The target is a DUF2188 domain-containing protein from Caulobacterales.

Target sequence: MRNPPDRLTFTVTRDRDQWAVEHLGEHSEHSRDRNEVLAAANRLARKATDAGQACQVRMSGQVGYFS

Starting nanobody, numbered sequentially along the chain: QVQLQESGGGLVAAGGSLRLSCAASGNIRSINIVGWYRQAPGKERELVASINSGGGTNYADSVKGRFTISRDNAKNTVYLAMASLKPEDTAVYYCAASLVIFDDDYPLHPSSMAYWGQGTQVTVSS

The two are predicted to dock like this:
């Protein structure tokens, strides 16, 4: 079983009544504004990419909240 | 590290054409979407066109039928062919790249872009 993934993943998803960045099960960068959270996820992913790590940003699927 | 370099901007008469280029270099394998945005004075930056890794394209309503986005994978370059240009198309045009994996059809807000070019000015005169 792979404990760390081969690629870092930062997921924009709902955490209760806010949006958040999820990474390895932890939520951070909370905001009611999804675009602010998406910007935060991109900052984290850019930092990882600049450090030479493969990464991606994932948006929550259609079962998530849109507002 | 990813670098995006725009070129092809300039002054053109109304009704004319230009082709913008966005050359990507560095660790580009994680890039899933490349888009062109523009920002006119006093306005917010807006999506003009985007192309994903599978070749799917999206266009702002204001440019449909006049602009075409395309990609040359051998050159790691995305193009924006602009035809029938209007003075309203005058703006700084930015190339941007996203690390986002879209499973759904979410709008490409500028916040979804991880890398931005420096911009190239397009000026359309009457």
């Amino acid at each position: 079983m792979r404990n760390p993934p081969d690629r870092l993943t930062f997921t924009v998803t709902r955490d209760r009544d806010q949006w958040a960045v999820e990474h390895l099960g932890e939520h951070s960068e909370h905001s009611r504004d999804r675009n602010e959270v998406l910007a935060a996820a991109n900052r984290l992913a850019r930092k990882a990419t600049d450090a030479g790590q493969a990464c991606q940003v994932r948006m929550s699927g259609q079962v998530g909240y849109f507002s | 590290q990813v670098q995006l370099q725009e070129s092809g901007g300039g002054l053109v008469a109304a009704g004319g054409s230009l082709r913008l280029s966005c050359a990507a270099s560095g660790n580009i394998r994680s890039i899933n979407i490349v888009g062109w945005y523009r920002q006119a004075p006093g306005k917010e930056r807006e999506l003009v066109a985007s192309i994903n890794s599978g070749g799917g394209t999206n266009y702002a309503d204001s440019v449909k039928g006049r602009f075409t986005i395309s990609r040359d994978n051998a050159k790691n370059t995305v193009y924006l062919a602009m035809a029938s240009l209007k003075p309203e198309d005058t703006a700084v045009y930015y190339c941007a790249a996203s690390l986002v994996i879209f499973d759904d059809d979410y709008p490409l807000h500028p916040s979804s872009m991880a890398y931005w070019g420096q911009g190239t000015q397009v000026t359309v005169s009457s």

All structures and binding effects described here are predicted by computation, not measured in a laboratory.

## Design 1

S30A + V100Y + D103Y + Y106R: a worse binder than the start, by prediction. The mutations remove a hydroxyl in CDR1 and make CDR3 more positive, trading an acid for a ring and adding an arginine. Neither sequence has a reliably modelled placement on the target, so contacts cannot explain the decline. The start remains the baseline.

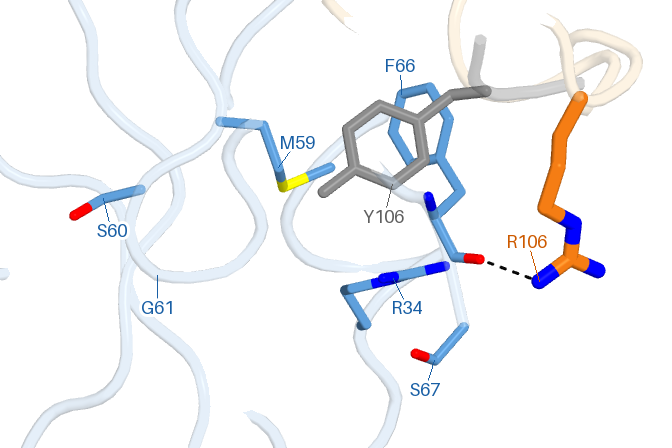
Y106R near the target's Arg34, Met59 and Phe66, with the old side chain gray, the new one orange and target residues blue. The close-ups each come from a single predicted structure, whose polar contacts are dashed; a bond that most other predictions lack is treated as absent in the text.

## Design 2

For this binder, S111A + S112A is predicted to help binding. With these CDR3 hydroxyls gone, a defined pose emerges against a target helix. The binder's Ala111 rests on Asn35 and hydrogen-bonds through its backbone to Asn42, while its Ala112 grazes Leu38 and Asn42. Small nonpolar groups may settle here more easily than serines, though neither mutation is tested alone. This becomes the baseline.

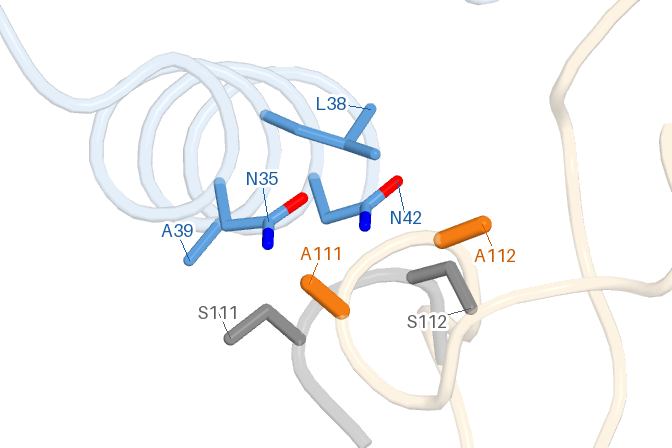
S111A + S112A beside the target's Asn35, Leu38 and Asn42.

## Design 3

Bottom line on L99Y: greatly improved predicted binding. In CDR3, Leu99 pairs its backbone with the target's strand at Val57 but packs only against Ala45. Tyr99 keeps that pairing and spans the target's Ala45, Arg46, Cys55 and Val57. The broad ring probably fills the space between helix and strand better than leucine does.

Elsewhere, the binder's Ser30 meets Cys55, and its Gln1 gains a backbone hydrogen bond to Asp50. Tyr99 joins the baseline.

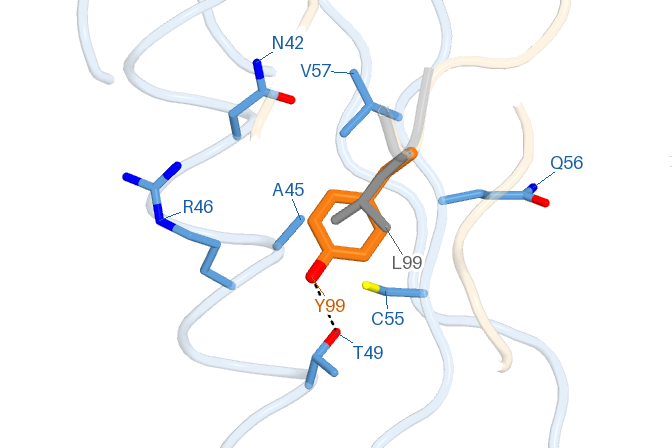
L99Y among the target's Ala45, Arg46, Cys55 and Val57.

## Design 4

Note on R29L + V100I + A112D + A114V: predicted binding goes up. In CDR1, Arg29 only brushes the target's Arg7, a like charge. Leu29 instead forms a backbone hydrogen bond to Arg7 and nestles against Thr49, Gly52, Gln53 and Ala54. The binder's Ser30 and Asn32 gain hydrogen bonds to Thr49 and Arg7, respectively.

In CDR3, the longer Ile100 reaches the target's Met59 as well as Val57. Asp112 exchanges alanine's contacts with Leu38 and Asn42 for a salt bridge to Arg34. Val114 stays against Asn42 but lacks the earlier backbone bond to Arg46.

Some contacts fade, including those of the binder's Gln1 with Asp50 and Tyr99 with Cys55. Better packing and charge matching plausibly outweigh these losses, though the credit cannot be divided. All four mutations enter the baseline.

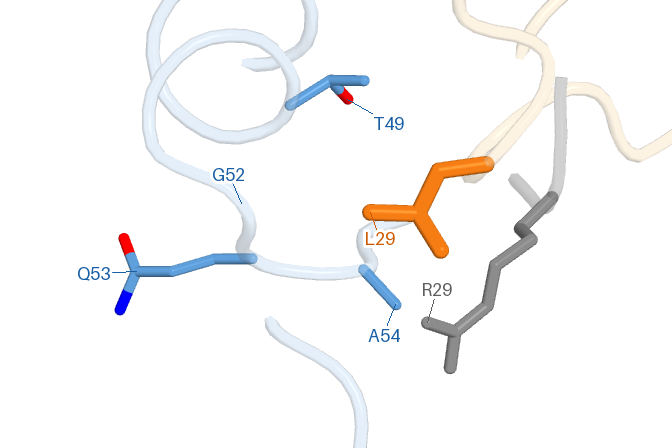
R29L beside the target's Thr49, Gly52, Gln53 and Ala54.

## Design 5

Binding verdict, L29R + Y99L + I100V + D112S in the binder: sharply worsened in the model. Each position returns to its starting residue. Arg29 trades leucine's packing for a hydrogen bond to the target's Gly52 backbone. Leu99 gives up most of the ring's contacts, Val100 falls short of the target's Met59, and Ser112 loses the bridge to Arg34.

The binder's Ser30 also leaves Thr49 and Cys55. New contacts with the target's Asn42 and Arg46 apparently cannot compensate, and the baseline stands.

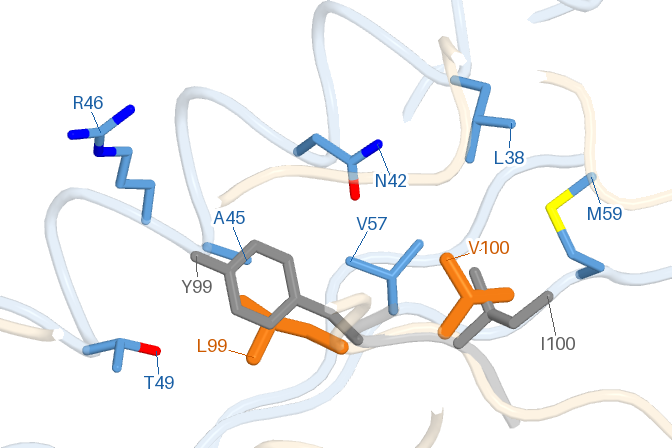
Y99L + I100V near the target's Ala45, Arg46, Val57 and Met59.

## Design 6

Y106L is worth a look, because it severely impairs predicted binding. Tyr106 in CDR3 hydrogen-bonds to the target's Arg34 and lies against Met59 and Val63. Leu106 makes no lasting contact, although the binder's Ile100 picks up Leu38. Hydrophobicity alone seems insufficient at a site where tyrosine offers both a flat ring and a polar tip. Tyr106 stays.

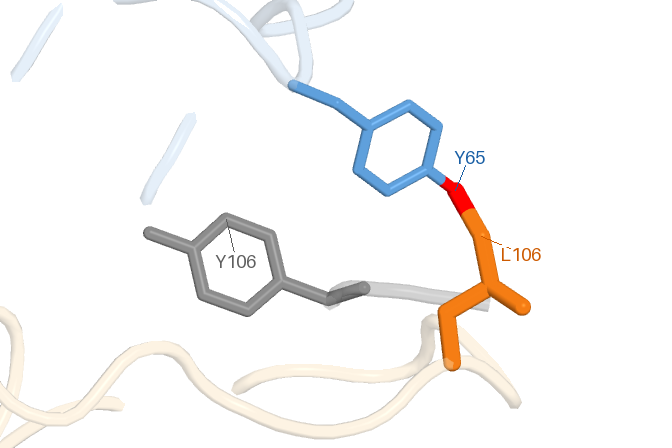
Y106L near the target's Tyr65, with the old binder superimposed on the new pose.

## Design 7

F102W: a much worse binder, as computed. Phe102 in CDR3 only skims the target's Met59, whereas Trp102 presses against Met59, Ser60 and Gly61. However, the binder's Ile101 loses its backbone pairing with Met59, and its Tyr106 leaves Val63. The larger ring probably gains its contacts by displacing more useful ones. The baseline keeps Phe102.

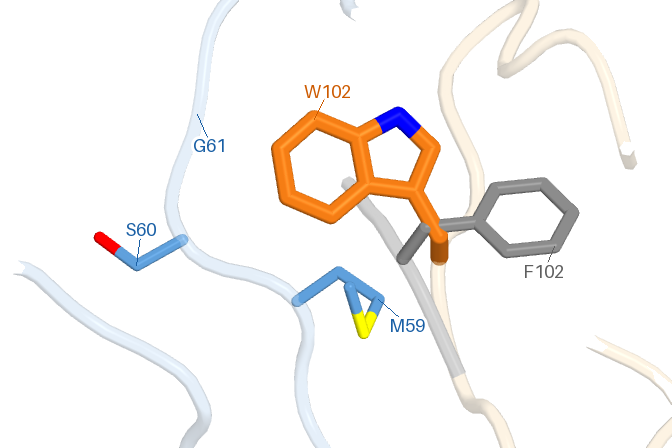
F102W beside the target's Met59, Ser60 and Gly61.

## Design 8

For this binder, L29N + Y106D is expected to hinder binding badly, and no dependable pose remains. A small amide replaces the leucine covering the target's Thr49 and Gly52–Ala54 loop, while a short acid replaces the ring against Met59 and Val63. Losing nonpolar surface at both sites is a plausible cause, even with the target's Arg34 as a possible partner for the acid. Neither mutation is kept.

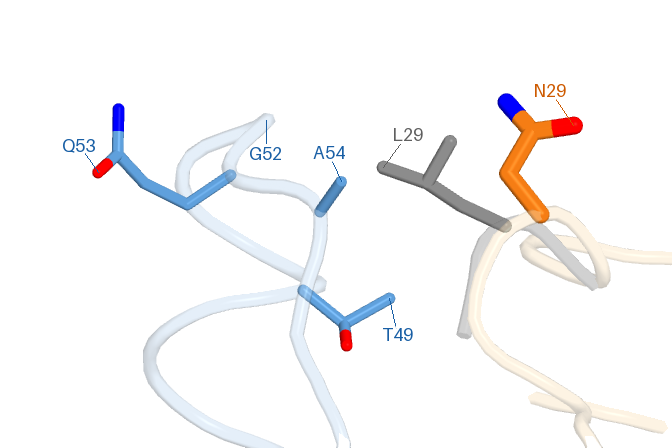
L29N beside the target's Thr49, Gly52, Gln53 and Ala54.

## Design 9

Bottom line on N32W: far poorer predicted binding. Asn32 in CDR1 hydrogen-bonds to the target's Arg7 and the backbone of Cys55. With tryptophan, the binder can no longer be placed with confidence. A bulky indole probably cannot reproduce the compact amide's bonds and may crowd the site. Asn32 stays.

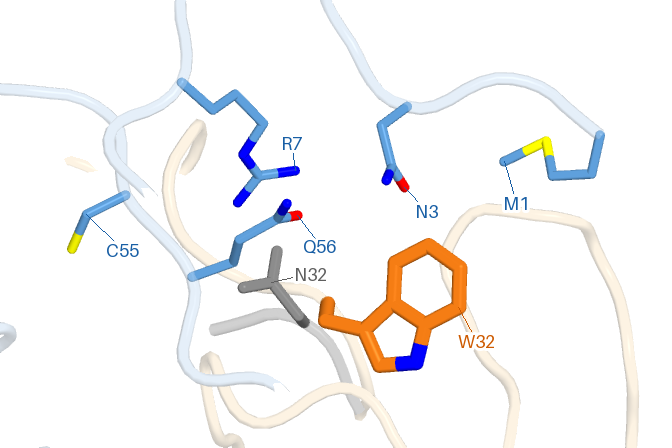
N32W near the target's Arg7, Cys55 and Gln56.

## Design 10

Note on I101V + D103T: predicted binding goes down steeply. Ile101 in CDR3 lies along the target's Gln56 and Arg58, pairing its backbone with Val57 and Met59. The shorter Val101 retains only the Gln56 and Val57 interactions. Neutral Thr103 loses aspartate's salt bridge to the target's Arg58 and finds no stable replacement. Both mutations thus withdraw from the same arginine, and either could drive the decline. The baseline holds.

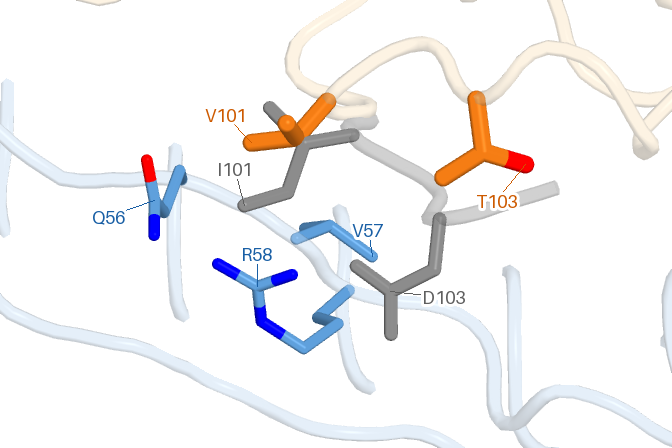
I101V + D103T along the target's Gln56, Val57 and Arg58.

## Design 11

Binding verdict, N27S + L29A + Y106F + P107D in the binder: greatly worsened by prediction, leaving the pose uncertain. In the baseline, Asn27 hydrogen-bonds to the target's Thr49 backbone and Leu29 covers the adjoining loop; both replacements are shorter. Phe106 lacks the hydroxyl for bonding to the target's Arg34, and Asp107 puts a charge where proline rests against Gly64 and Tyr65. No single mutation can be blamed, and none is retained.

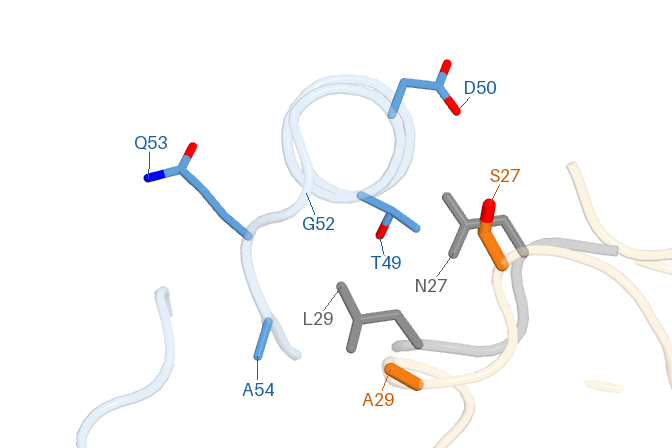
L29A + N27S near the target's Thr49, Gly52 and Ala54.

## Design 12

D112Q merits a look, because it strongly impairs modelled binding. Neutral Gln112 leans on the target's Leu38 in place of aspartate's salt bridge to Arg34. The binder's Ile100 also gains Leu38, but its Ile101 loses backbone pairing with Met59 and its Tyr106 slips off Val63. The charge pair may therefore help position the rest of CDR3. Asp112 stays.

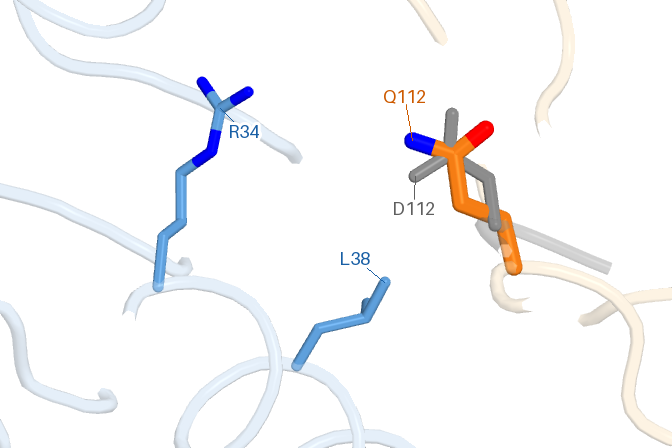
D112Q beside the target's Arg34 and Leu38.

## Design 13

D112W: a far worse binder in the model. Trp112 likewise exchanges the salt bridge for contact with the target's Leu38, which the binder's Ile100 again reaches. The binder's Ile101 loses its backbone bond to Met59, its Tyr106 leaves that same residue, and its Asn32 loses the bond to Arg7. A large ring seems no better a substitute for the negative charge than an amide. The baseline is unchanged.

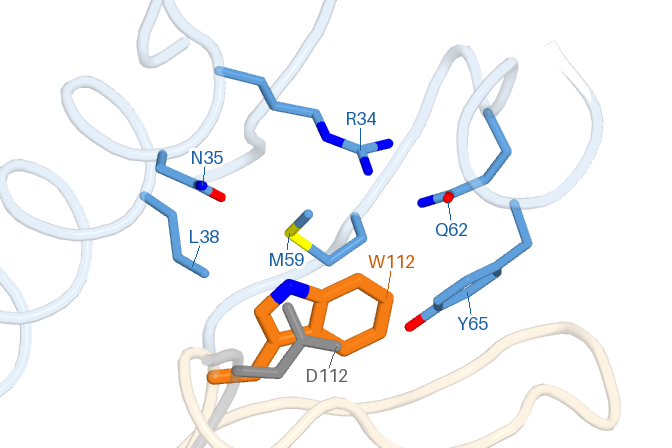
D112W near the target's Arg34, Leu38 and Met59.

## Design 14

For this binder, Y99S + D103N + H109R + D112N hinders predicted binding severely, and the pose changes. Ser99 keeps the backbone pairing with the target's Val57 and bonds to the Cys55 backbone, but the ring's packing is gone. Neither asparagine preserves its predecessor's salt bridge: Asn103 bonds to the target's Asn35, and Asn112 has no consistent partner. Arg109 loses histidine's faint contact with the target's Tyr65.

A more positive CDR3 probably suits this arginine-rich surface poorly, though the lost ring could matter as much. The baseline stands.

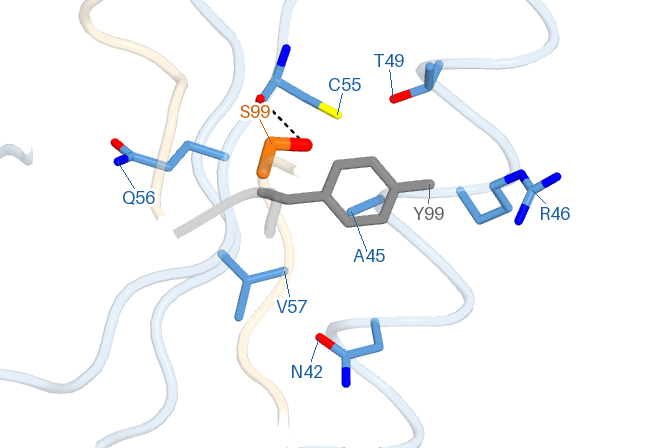
Y99S among the target's Asn42, Ala45, Arg46 and Val57.

## Design 15

Bottom line on A111G + V114Y: poorer predicted binding. Gly111 still grazes the target's Leu38 but loses alanine's light contact with Asn35. Tyr114 adds the target's Arg46 to valine's contact with Asn42, and the binder's Gln1, Tyr99 and Ile100 also gain contacts.

In CDR1, however, Leu29 leaves the target's Gly52 and Gln53, and Asn32 loses its bond to Arg7. The added bulk or glycine's flexibility may shift the binder at CDR1's expense. Neither mutation is kept.

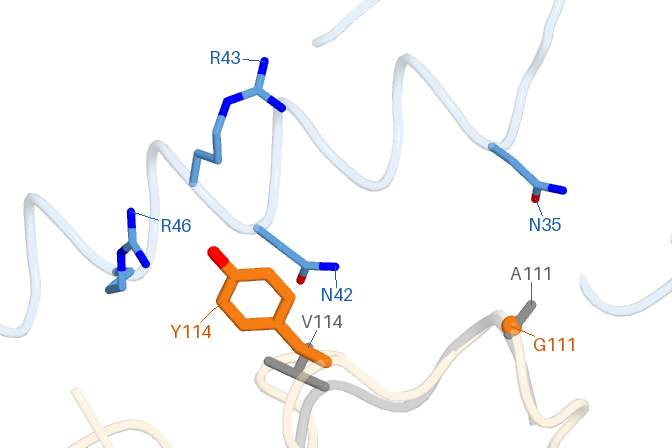
V114Y + A111G near the target's Asn35, Asn42 and Arg46.

## Design 16

Note on L29A + Y99F: predicted binding falls sharply, and no reliable pose is found. Ala29 is probably too short to cover the target's Thr49 and Gly52–Ala54 loop. Phe99 keeps the kind of ring that lies against the target's Asn42, Ala45, Arg46 and Val57, but drops the hydroxyl. Because the mutations come together, this does not show that the hydroxyl is needed. The baseline holds.

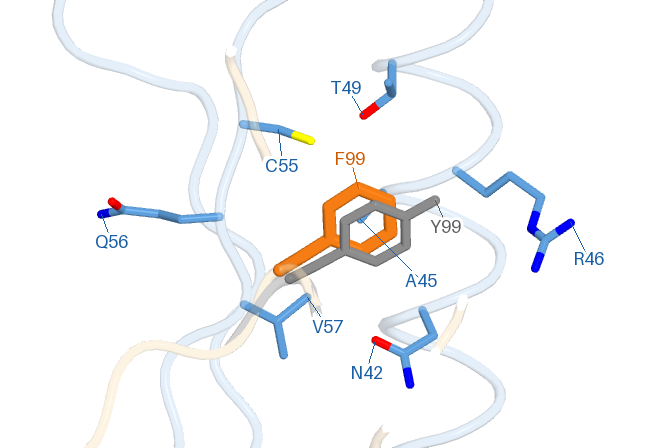
Y99F among the target's Asn42, Ala45, Arg46 and Val57.

## What the predictions favor

Design 4 is the best overall, with a confidently modelled interface and far better predicted binding than the start. Relative to that sequence, it carries R29L + L99Y + V100I + S111A + S112D + A114V.

Final sequence: QVQLQESGGGLVAAGGSLRLSCAASGNILSINIVGWYRQAPGKERELVASINSGGGTNYADSVKGRFTISRDNAKNTVYLAMASLKPEDTAVYYCAASYIIFDDDYPLHPADMVYWGQGTQVTVSS

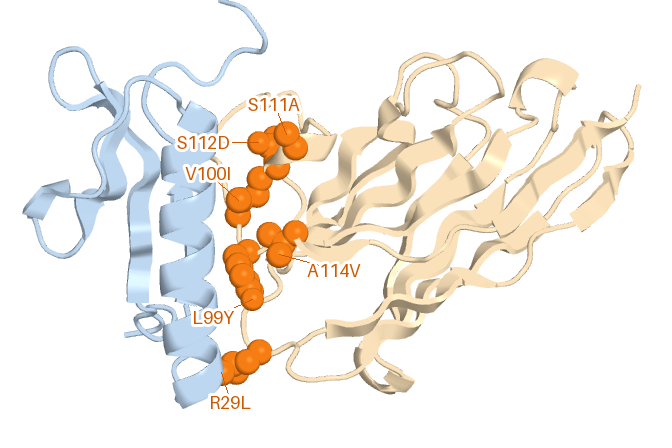
The final complex, with the target pale blue, the binder pale orange and side chains that differ from the start shown as orange spheres.

The predictions favor a CDR3 that pairs its backbone with the target's strand at Val57 and Met59. Along this stretch, the binder benefits from a broad ring at 99, with tyrosine supported by a single mutation. Isoleucines at 100 and 101 appear to suit the strand's side chains, though they are tested only in combinations.

The target's arginines call for complementary partners: the binder's Asp112 and Tyr106 at Arg34, its compact Asn32 at Arg7, and probably its Asp103 at Arg58. In CDR1, Leu29 appears to supply useful nonpolar bulk against the target's Gly52–Ala54 loop, with Asn27 and Ser30 bonding to Thr49. The binder's Pro107 and Val114 add packing whose individual value is untested.

The predictions argue against neutralizing the binder's Asp112, replacing its Tyr106 with leucine, or putting tryptophan at 32 or 102. Every tested combination that swaps Leu29 for a smaller or polar residue also fares much worse. Extra local contact is a poor trade when it costs strand pairing, a salt bridge or the fit of CDR1.